# Side-chain requirements of a minibinder against a pyridoxamine 5'-phosphate oxidase domain protein

A surface that mixes aliphatic side chains, acidic groups and exposed backbone poses a chemical problem: a binder must cover the nonpolar parts without stranding polar atoms away from water. This study examined such a site on a pyridoxamine 5'-phosphate oxidase N-terminal domain-containing protein from Actinomycetota, using a 76-residue minibinder.

Target sequence: MPMTREEIDTFLAEARLCALATVDERGRPRVRPLWYLWRDGAFWFTTRLEARHTGRDLAVSPRVAVSVASEERPYRAVVAHGHPEVVGKNEELLLAISTRYGQAQGRTWTTQVMEEPDRVVLRMTPQTLISWDYGRDD

Starting binder sequence: SYDDNTPEGKRKRKVHKIITKLYVNQVRRAPGKSEASKEREIAKIRRIVKKNAKKGDVAGAIEEVGKSVAEWEASN

Folding the sequences together gives this model.
């Protein structure tokens, strides 16, 4: 059964990992686990534009997919598609993303990556968003 | 002076190219803007990136282009 918006917001608010899917310059798919923040009806990520495949893939194929799935019962999933927009390097947003996965560790990590010249935050407002809770009746 | 033919210089050229492509794509997708307005902003993006690329300044390109596009998006 599809989840309600409130259920989706609650599910995504937990510090889960997403799977981010991109397409490279030769049309090949790439998928990687990534930290995310769900805020203001959008996914927020961080990457390095040159030092990671994500930035290079986005430069040639800007549409992406995001999947967040539970690892525990009831099994649930959220899948979204859209075009990430560059927000630039923003310490408040980097902290908001990273400290979901550990307060002290996130702060230390954020201090370090502020020195990376190609570090950016990406925002993706879903153009499509689907969800499912497999633990409920069809 | 900055030498853009070293391995470091070639890497920085690639980053500036990535910055251009990402922001041009973003401008082209922007709602509520005329095609003429989009082409003017794209030309501005290319000029800003070219200026920063001559200095090997990746962070400056991101900051300057990001500011220009944000102001352009907000202008309506």
């Amino acid at each position: 059964m599809p989840m309600t918006r409130e259920e989706i917001d609650t599910f995504l608010a937990e510090a889960r990992l997403c799977a981010l899917a991109t397409v490279d310059e030769r049309g090949r798919p790439r998928v990687r686990p990534l930290w995310y923040l769900w805020r203001d009806g959008a996914f927020w990520f961080t990457t390095r534009l040159e030092a990671r495949h994500t930035g290079r893939d986005l430069a040639v194929s800007p549409r992406v997919a995001v999947s967040v799935a539970s690892e525990e019962r009831p099994y649930r999933a959220v899948v979204a598609h859209g075009h990430p927009e560059v927000v630039g390097k923003n310490e408040e947003l980097l902290l908001a993303i990273s400290t979901r996965y550990g307060q002290a560790q996130g702060r230390t990590w954020t201090t370090q990556v502020m020195e990376e010249p190609d570090r950016v935050v990406l925002r993706m407002t879903p153009q499509t968003l689907i969800s499912w809770d497999y633990g409920r009746d069809d | 002076s900055y030498d853009d033919n070293t391995p470091e210089g070639k890497r920085k050229r690639k980053v500036h190219k990535i910055i251009t492509k990402l922001y041009v794509n973003q401008v082209r997708r922007a709602p509520g803007k005329s095609e003429a307005s989009k082409e003017r902003e794209i030309a501005k993006i290319r000029r800003i990136v070219k200026k920063n690329a001559k200095k090997g300044d990746v962070a400056g390109a991101i900051e300057e282009v990001g500011k220009s596009v944000a102001e352009w998006e907000a202008s309506n």

All structures, and all gains or losses in binding described here, were computational estimates rather than measurements.

Initially, binder helix 1 ran from target L49 and E50, across the helical stretch G55 to A59, to the strand bearing E85 and V86. Binder helix 3 lay against target P117, D118 and V120. Each design was built from and compared with the incumbent, the best design so far, and its changes were carried forward only where stated.

## 1. Q26T and A59L

The first design modeled was Q26T with A59L, and it appeared to impair binding severely. Binder Q26 had rested on target E85 and hydrogen-bonded to the V86 backbone, while binder A59 had touched target P117. The variant could not be placed reliably. Threonine may have been too short to reach the strand, but its effect was not separated from that of leucine.

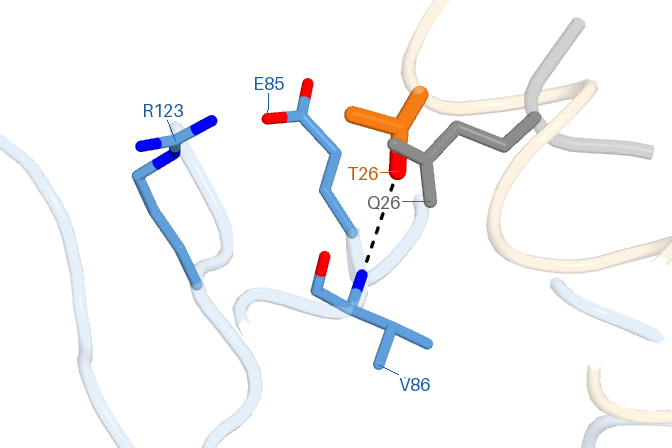
Binder Q26T beside target E85, V86 and R123, with the old side chain in gray, the new one in orange and target residues in blue. Only one of the repeated predictions is pictured each time, with dashes for its possible hydrogen bonds; some don't hold up in repeat predictions, and the text doesn't count them.

## 2. D4P and G66S

Once D4P and G66S were introduced, the binder was predicted to bind much more tightly, and both changes were carried forward. Binder loop position 4 made no lasting target contact as either residue. In helix 3, S66 grazed target V87 and G88, where glycine had made no stable contact, and binder I62 gained packing against G88.

These small additions did not readily explain so large a gain. Proline may have stiffened the loop, or replacing glycine may have steadied the helix, but neither change was tested alone.

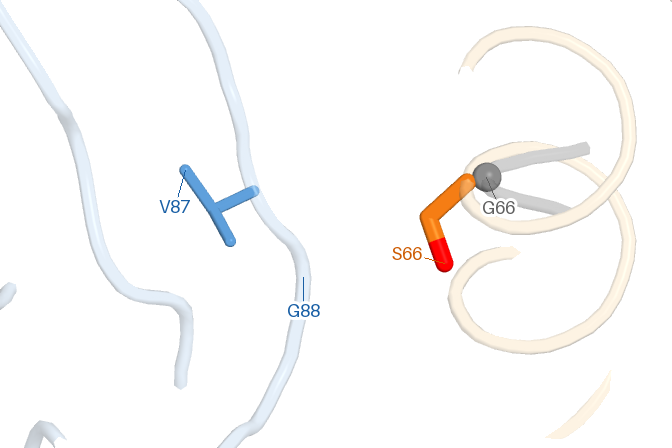
Binder G66S beside target V87 and G88.

## 3. V58I

Swapping in V58I gave a stronger predicted binder, which became the incumbent. Valine and isoleucine at this helix 3 position both lay against target loop residues P117 and D118. Since the partners stayed the same, the extra carbon probably filled the space against that loop more completely.

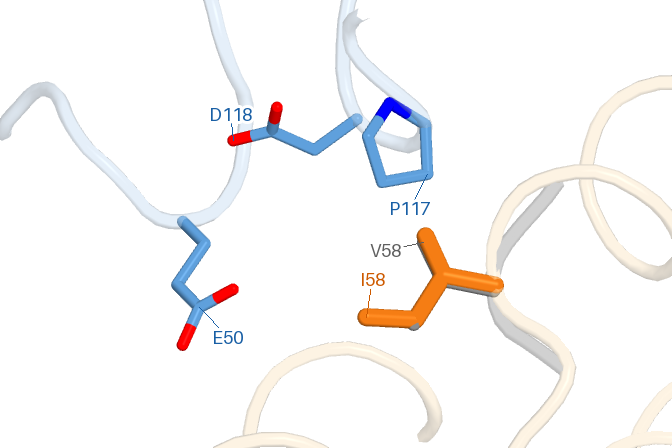
Binder V58I with target E50, P117 and D118.

## 4. R11E and R29A

As for R11E with R29A, predicted binding was much weaker. In the incumbent's helix 1, R11 formed a salt bridge with target E50, and R29 leaned on target H83. Glutamate put a negative charge beside E50, while alanine kept no regular contact with the target. Repulsion and lost packing could both have contributed.

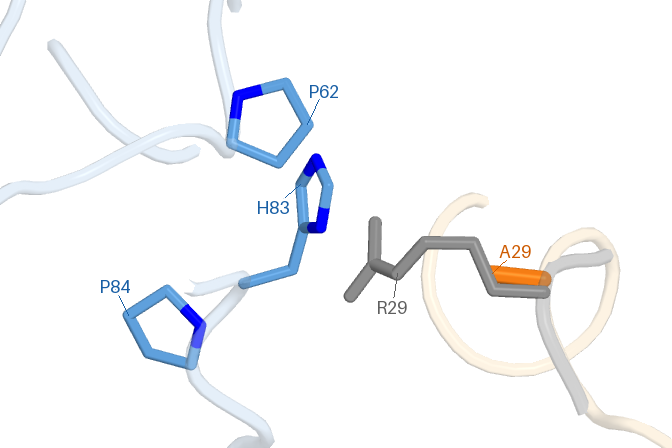
Binder R29A near target P62, H83 and P84.

## 5. R11N

Modeled here was R11N alone, and it appeared to weaken binding greatly. Asparagine still touched target E50 and hydrogen-bonded to it, and binder I18 gained contact with target A59. A neutral hydrogen bond thus seemed a poor substitute for the salt bridge, consistent with the preceding design, which also lacked a positive charge here.

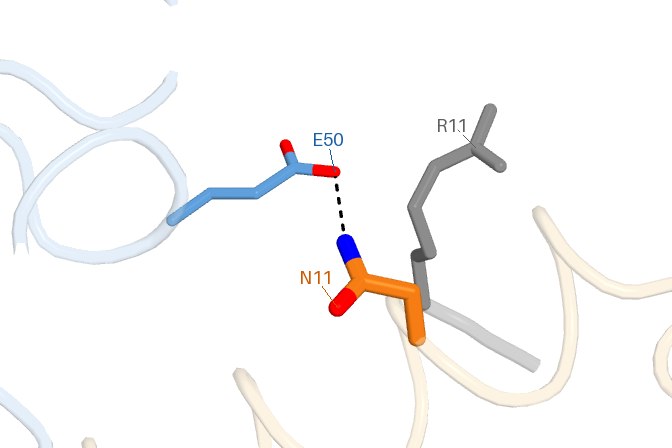
Binder R11N beside target E50.

## 6. R29M and I62M

With R29M and I62M in place, the binder was expected to bind far more loosely. Binder R29 had contacted target H83, and I62 in helix 3 had sat against target G88, D118 and V120. No dependable bound arrangement emerged. Flexible methionine might have filled the space at position 62 less well than branched isoleucine, although the loss of R29 could also have been responsible.

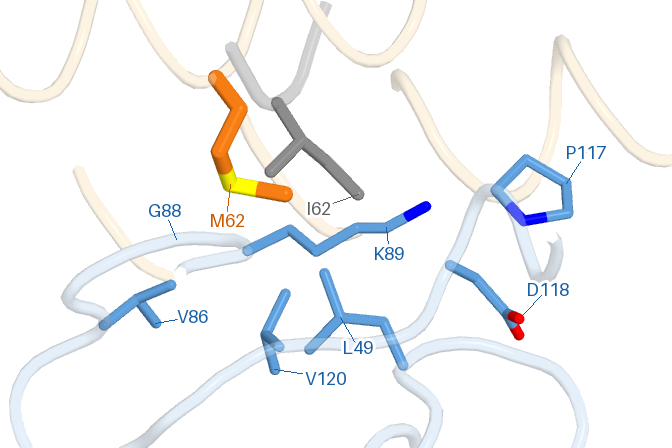
Binder I62M among target residues including G88, D118 and V120.

## 7. V15E and I18R

Substituting V15E and I18R left a much weaker binder in the prediction. In helix 1, V15 had lain against target E50, and I18 against target G55 and R56. E15 kept its contact but brought like charges together. R18 touched target E50, R56 and A59 and formed a salt bridge with E50, while binder R11 lost its own.

Binder I19 gained target L49, but binder I58 and I62 lost target D118 and G88, respectively. The new ion pair apparently could not offset the repulsion and disturbed packing.

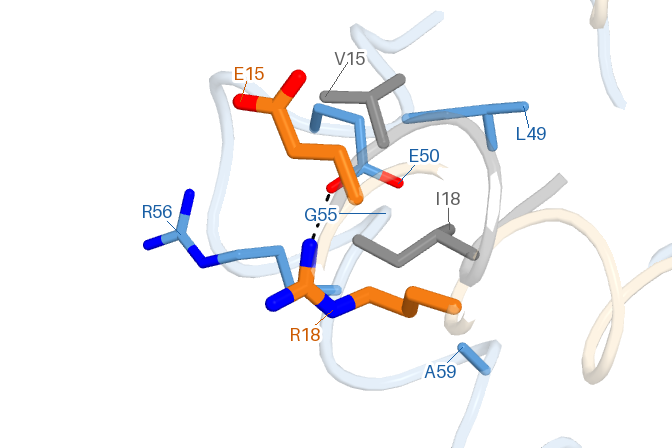
Binder V15E and I18R with target L49, E50, G55, R56 and A59.

## 8. I18Y and R29H

For I18Y with R29H, computed binding fell sharply. The original helix 1 residues had covered target G55 and R56 (from I18) and H83 (from R29), and the variant's position on the target was uncertain. Tyrosine may have been too bulky against the target helix, but no contacts were available to confirm this.

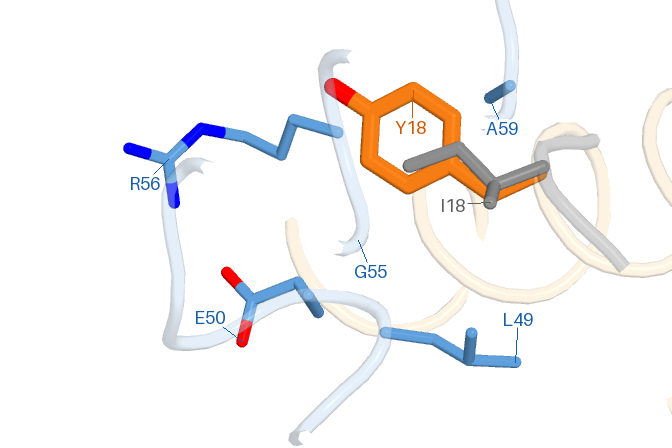
Binder I18Y near target L49, E50, G55, R56 and A59.

## 9. I62V

The change modeled in this case was I62V, and it appeared to impair binding substantially. Isoleucine had nestled against target G88, D118 and V120, whereas valine only brushed V86, G88 and K89. Binder I18 picked up target L49 without compensating. Removing a single carbon probably left helix 3 unable to fill this part of the surface.

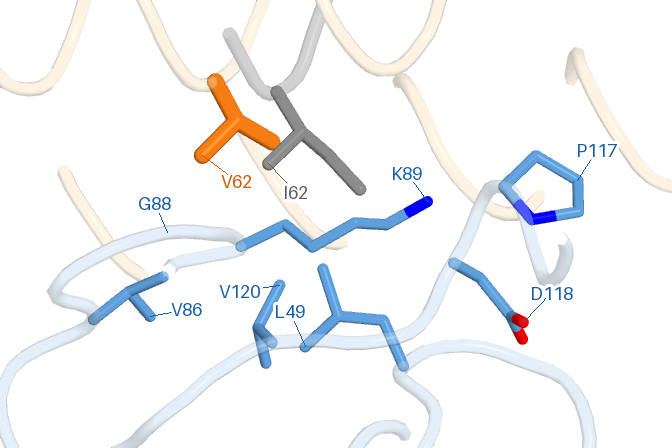
Binder I62V with target residues including V86, G88, K89, D118 and V120.

## 10. L22Q

Once L22Q was made, the binder was predicted to hold the target much more loosely. L22 in helix 1 had occupied a nonpolar patch formed by target L49, L58, A59 and V86. Glutamine retained L58 and V86 and hydrogen-bonded to the target A59 backbone, but lost L49. Binder I18 moved from target G55 and R56 to L49 and E50, and binder K21 reached target V60. The hydrogen bond likely did not repay the cost of placing an amide among aliphatic groups.

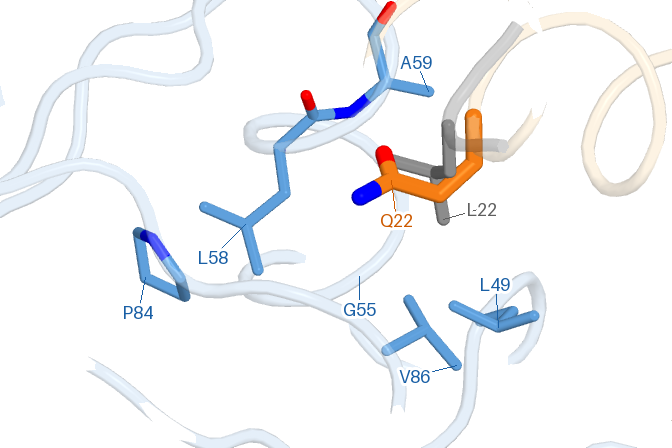
Binder L22Q among target residues including L49, L58, A59 and V86.

## 11. N25H and R29M

Swapping in N25H and R29M made the binder much weaker by prediction. In helix 1, N25 had only skimmed target A59, while H25 hydrogen-bonded to its backbone and lay against both it and target P62. M29 kept target H83 and added P62, and binder I18 gained target L49 and A59. These richer contacts did not explain the decline.

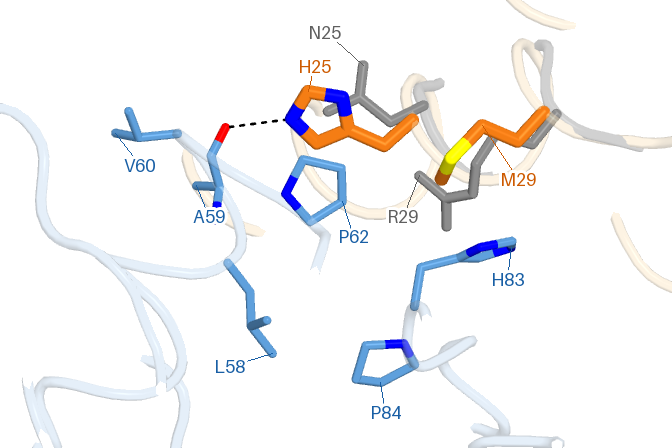
Binder N25H and R29M with target residues including A59, P62 and H83.

## 12. R29I and I62H

Regarding R29I with I62H, modeled binding was far below the incumbent's. Binder R29 had met target H83, and binder I62 had met target G88, D118 and V120, but no trustworthy complex was obtained for their replacements. A flat, polar imidazole plausibly fitted poorly where isoleucine had been, though the accompanying change prevented firm attribution.

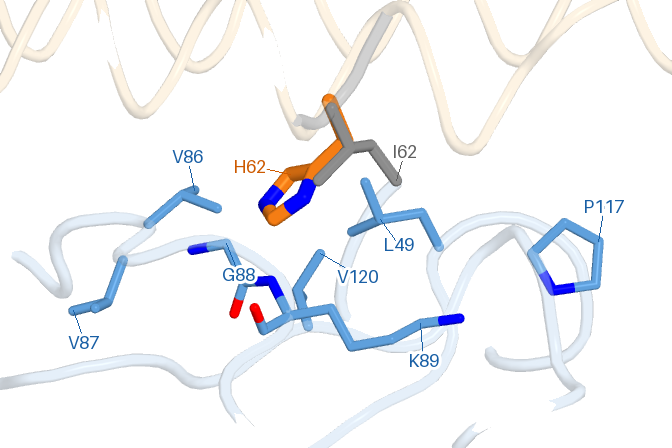
Binder I62H, overlaid on the incumbent's pose, near target residues including V86, G88 and V120.

## 13. L22Y and A59Y

This design modeled L22Y with A59Y, which appeared to reduce binding markedly. Binder Y22 kept target L58, A59 and V86 and hydrogen-bonded to the P84 backbone, but lost L49. Binder A59 had simply touched target P117; Y59 lay on target G88 and K89 and hydrogen-bonded to K89 and the backbones of P117 and R119.

The binder shifted, bringing its K14, V15 and I18 onto target E50, D118 and L49, respectively. The R11 salt bridge broke, and I18 left target G55 and R56. The larger rings seemed to gain hydrogen bonds at the expense of the original fit.

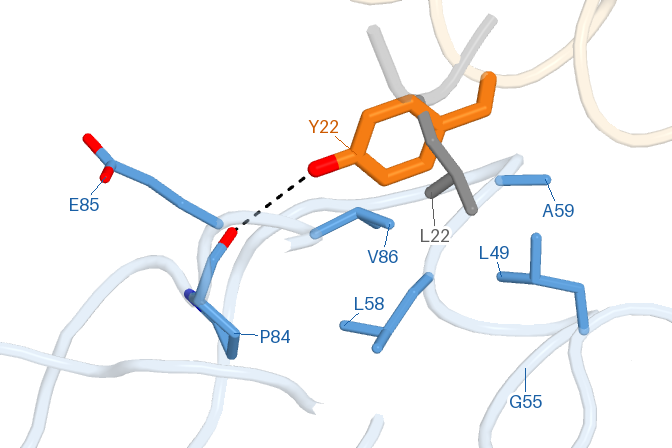
Binder L22Y with target residues including L49, L58, A59, P84 and V86.

## 14. Y23M and I62L

After Y23M and I62L were introduced, the binder was expected to bind more loosely. In the incumbent's helix 1, Y23 both rested on target V86 and hydrogen-bonded to its backbone; methionine, lacking the hydroxyl, kept only the packing. Binder L62 retained target D118 and V120 but exchanged G88 for L49. The decline was smaller than with I62V, perhaps because leucine preserved the volume of isoleucine, and it could have come from either change.

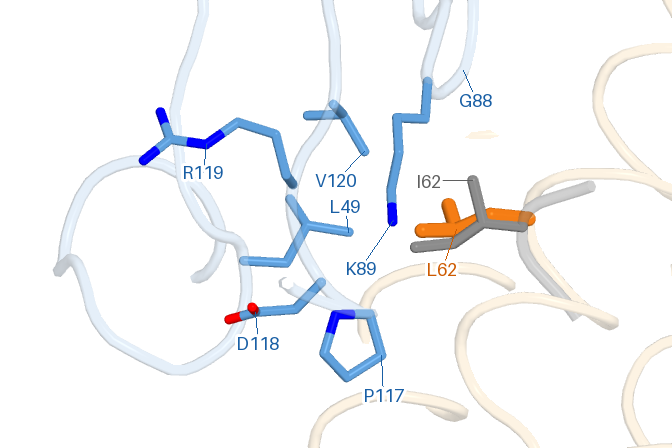
Binder I62L among target residues including L49, G88, D118 and V120.

## 15. L22F and S66L

Putting in L22F and S66L yielded a far weaker predicted binder. Binder L22 had filled the target's aliphatic patch, and binder S66 had lightly touched target V87 and G88. The variant had no well-defined placement. Both replacements added bulk near the target strand, so crowding was a possible cause.

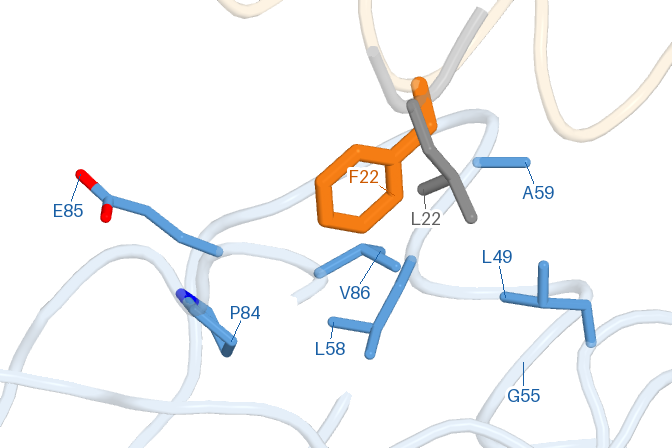
Binder L22F near target residues including L49, L58, A59 and V86.

## 16. R29Y and S66E

In the case of R29Y with S66E, computed binding was much poorer. Binder R29 had lain on target H83, with binder S66 at the edge of target V87 and G88, but the new contacts could not be established. Both changes made the binder's net charge more negative, which may have been unfavorable at a site bearing several acidic residues.

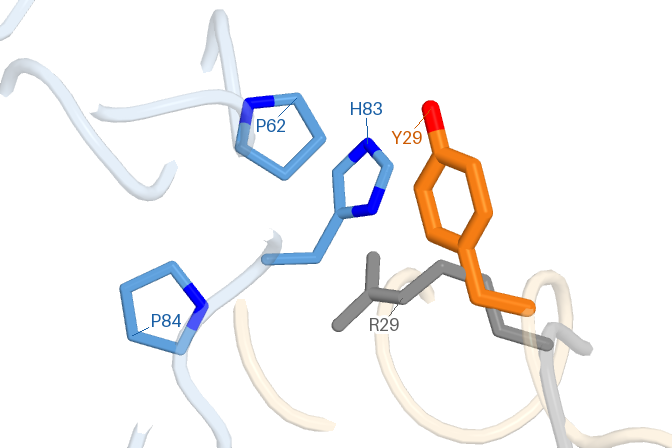
Binder R29Y beside target P62, H83 and P84.

## 17. L22F and S66H

Modeled here were L22F and S66H, which appeared to impair binding strongly. Binder F22 kept target L58 and V86 but traded L49 and A59 for P84 and E85. Where serine had made only glancing contact, binder H66 pressed on target V87 and hydrogen-bonded to the V86 backbone.

Binder V15 gained target D118, binder I18 moved from target G55 and R56 to L49 and E50, and the R11 salt bridge disappeared. The resemblance to the L22Y design suggested that an aromatic ring at position 22 displaced helix 1, although neither ring was tested alone.

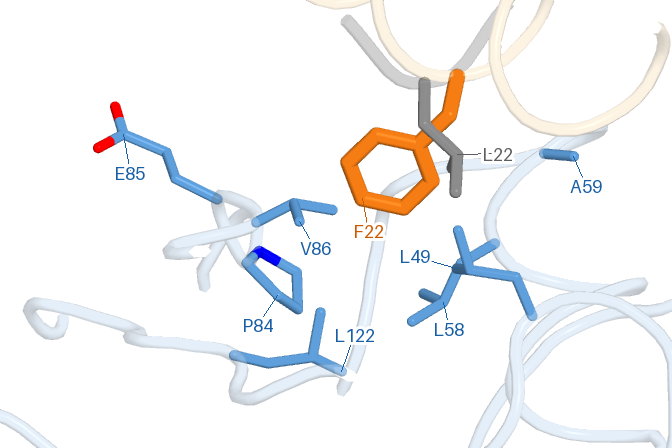
Binder L22F with target residues including L58, P84, E85 and V86.

## The resulting binder and the target's preferences

The best design overall was design 3, carrying D4P, V58I and G66S. It was predicted to bind far better than the starting binder, and its interface was modeled with confidence.

Final binder sequence: SYDPNTPEGKRKRKVHKIITKLYVNQVRRAPGKSEASKEREIAKIRRIVKKNAKKGDIAGAIEEVSKSVAEWEASN

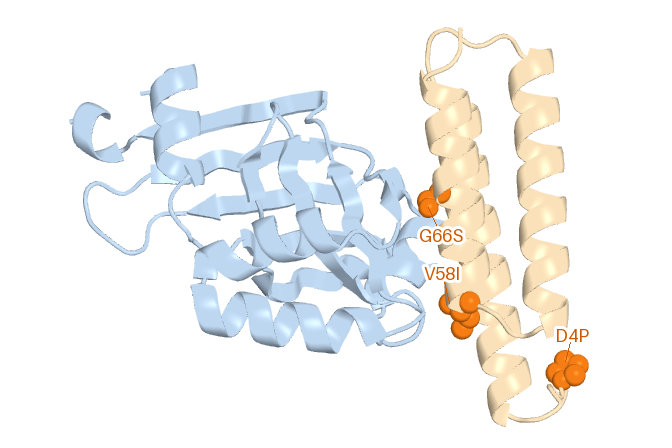
The whole final complex, with the target in pale blue, the binder in pale orange and side chains that differ from the start as orange spheres.

The predictions favored closely sized aliphatic side chains on the binder: leucine at 22 against target L49, L58, A59 and V86, isoleucine at 62 against target G88, D118 and V120, and isoleucine at 58 against target P117 and D118. They also favored a positive charge at binder position 11, paired with target E50.

Support for other binder positions came only from combined changes. The preferred design kept I18 on the target helix, Y23 and Q26 hydrogen-bonded to the target V86 backbone, and R29 on target H83, with small residues at binder positions 59 and 66 and proline at 4. Binder E73 remained close to the like-charged target E85 and was never varied.

The predictions argued against acidic residues facing target E50, amide or aromatic side chains at binder position 22, and a shorter side chain at 62. Added hydrogen bonds brought no net predicted benefit when the aliphatic fit or the R11 salt bridge was lost.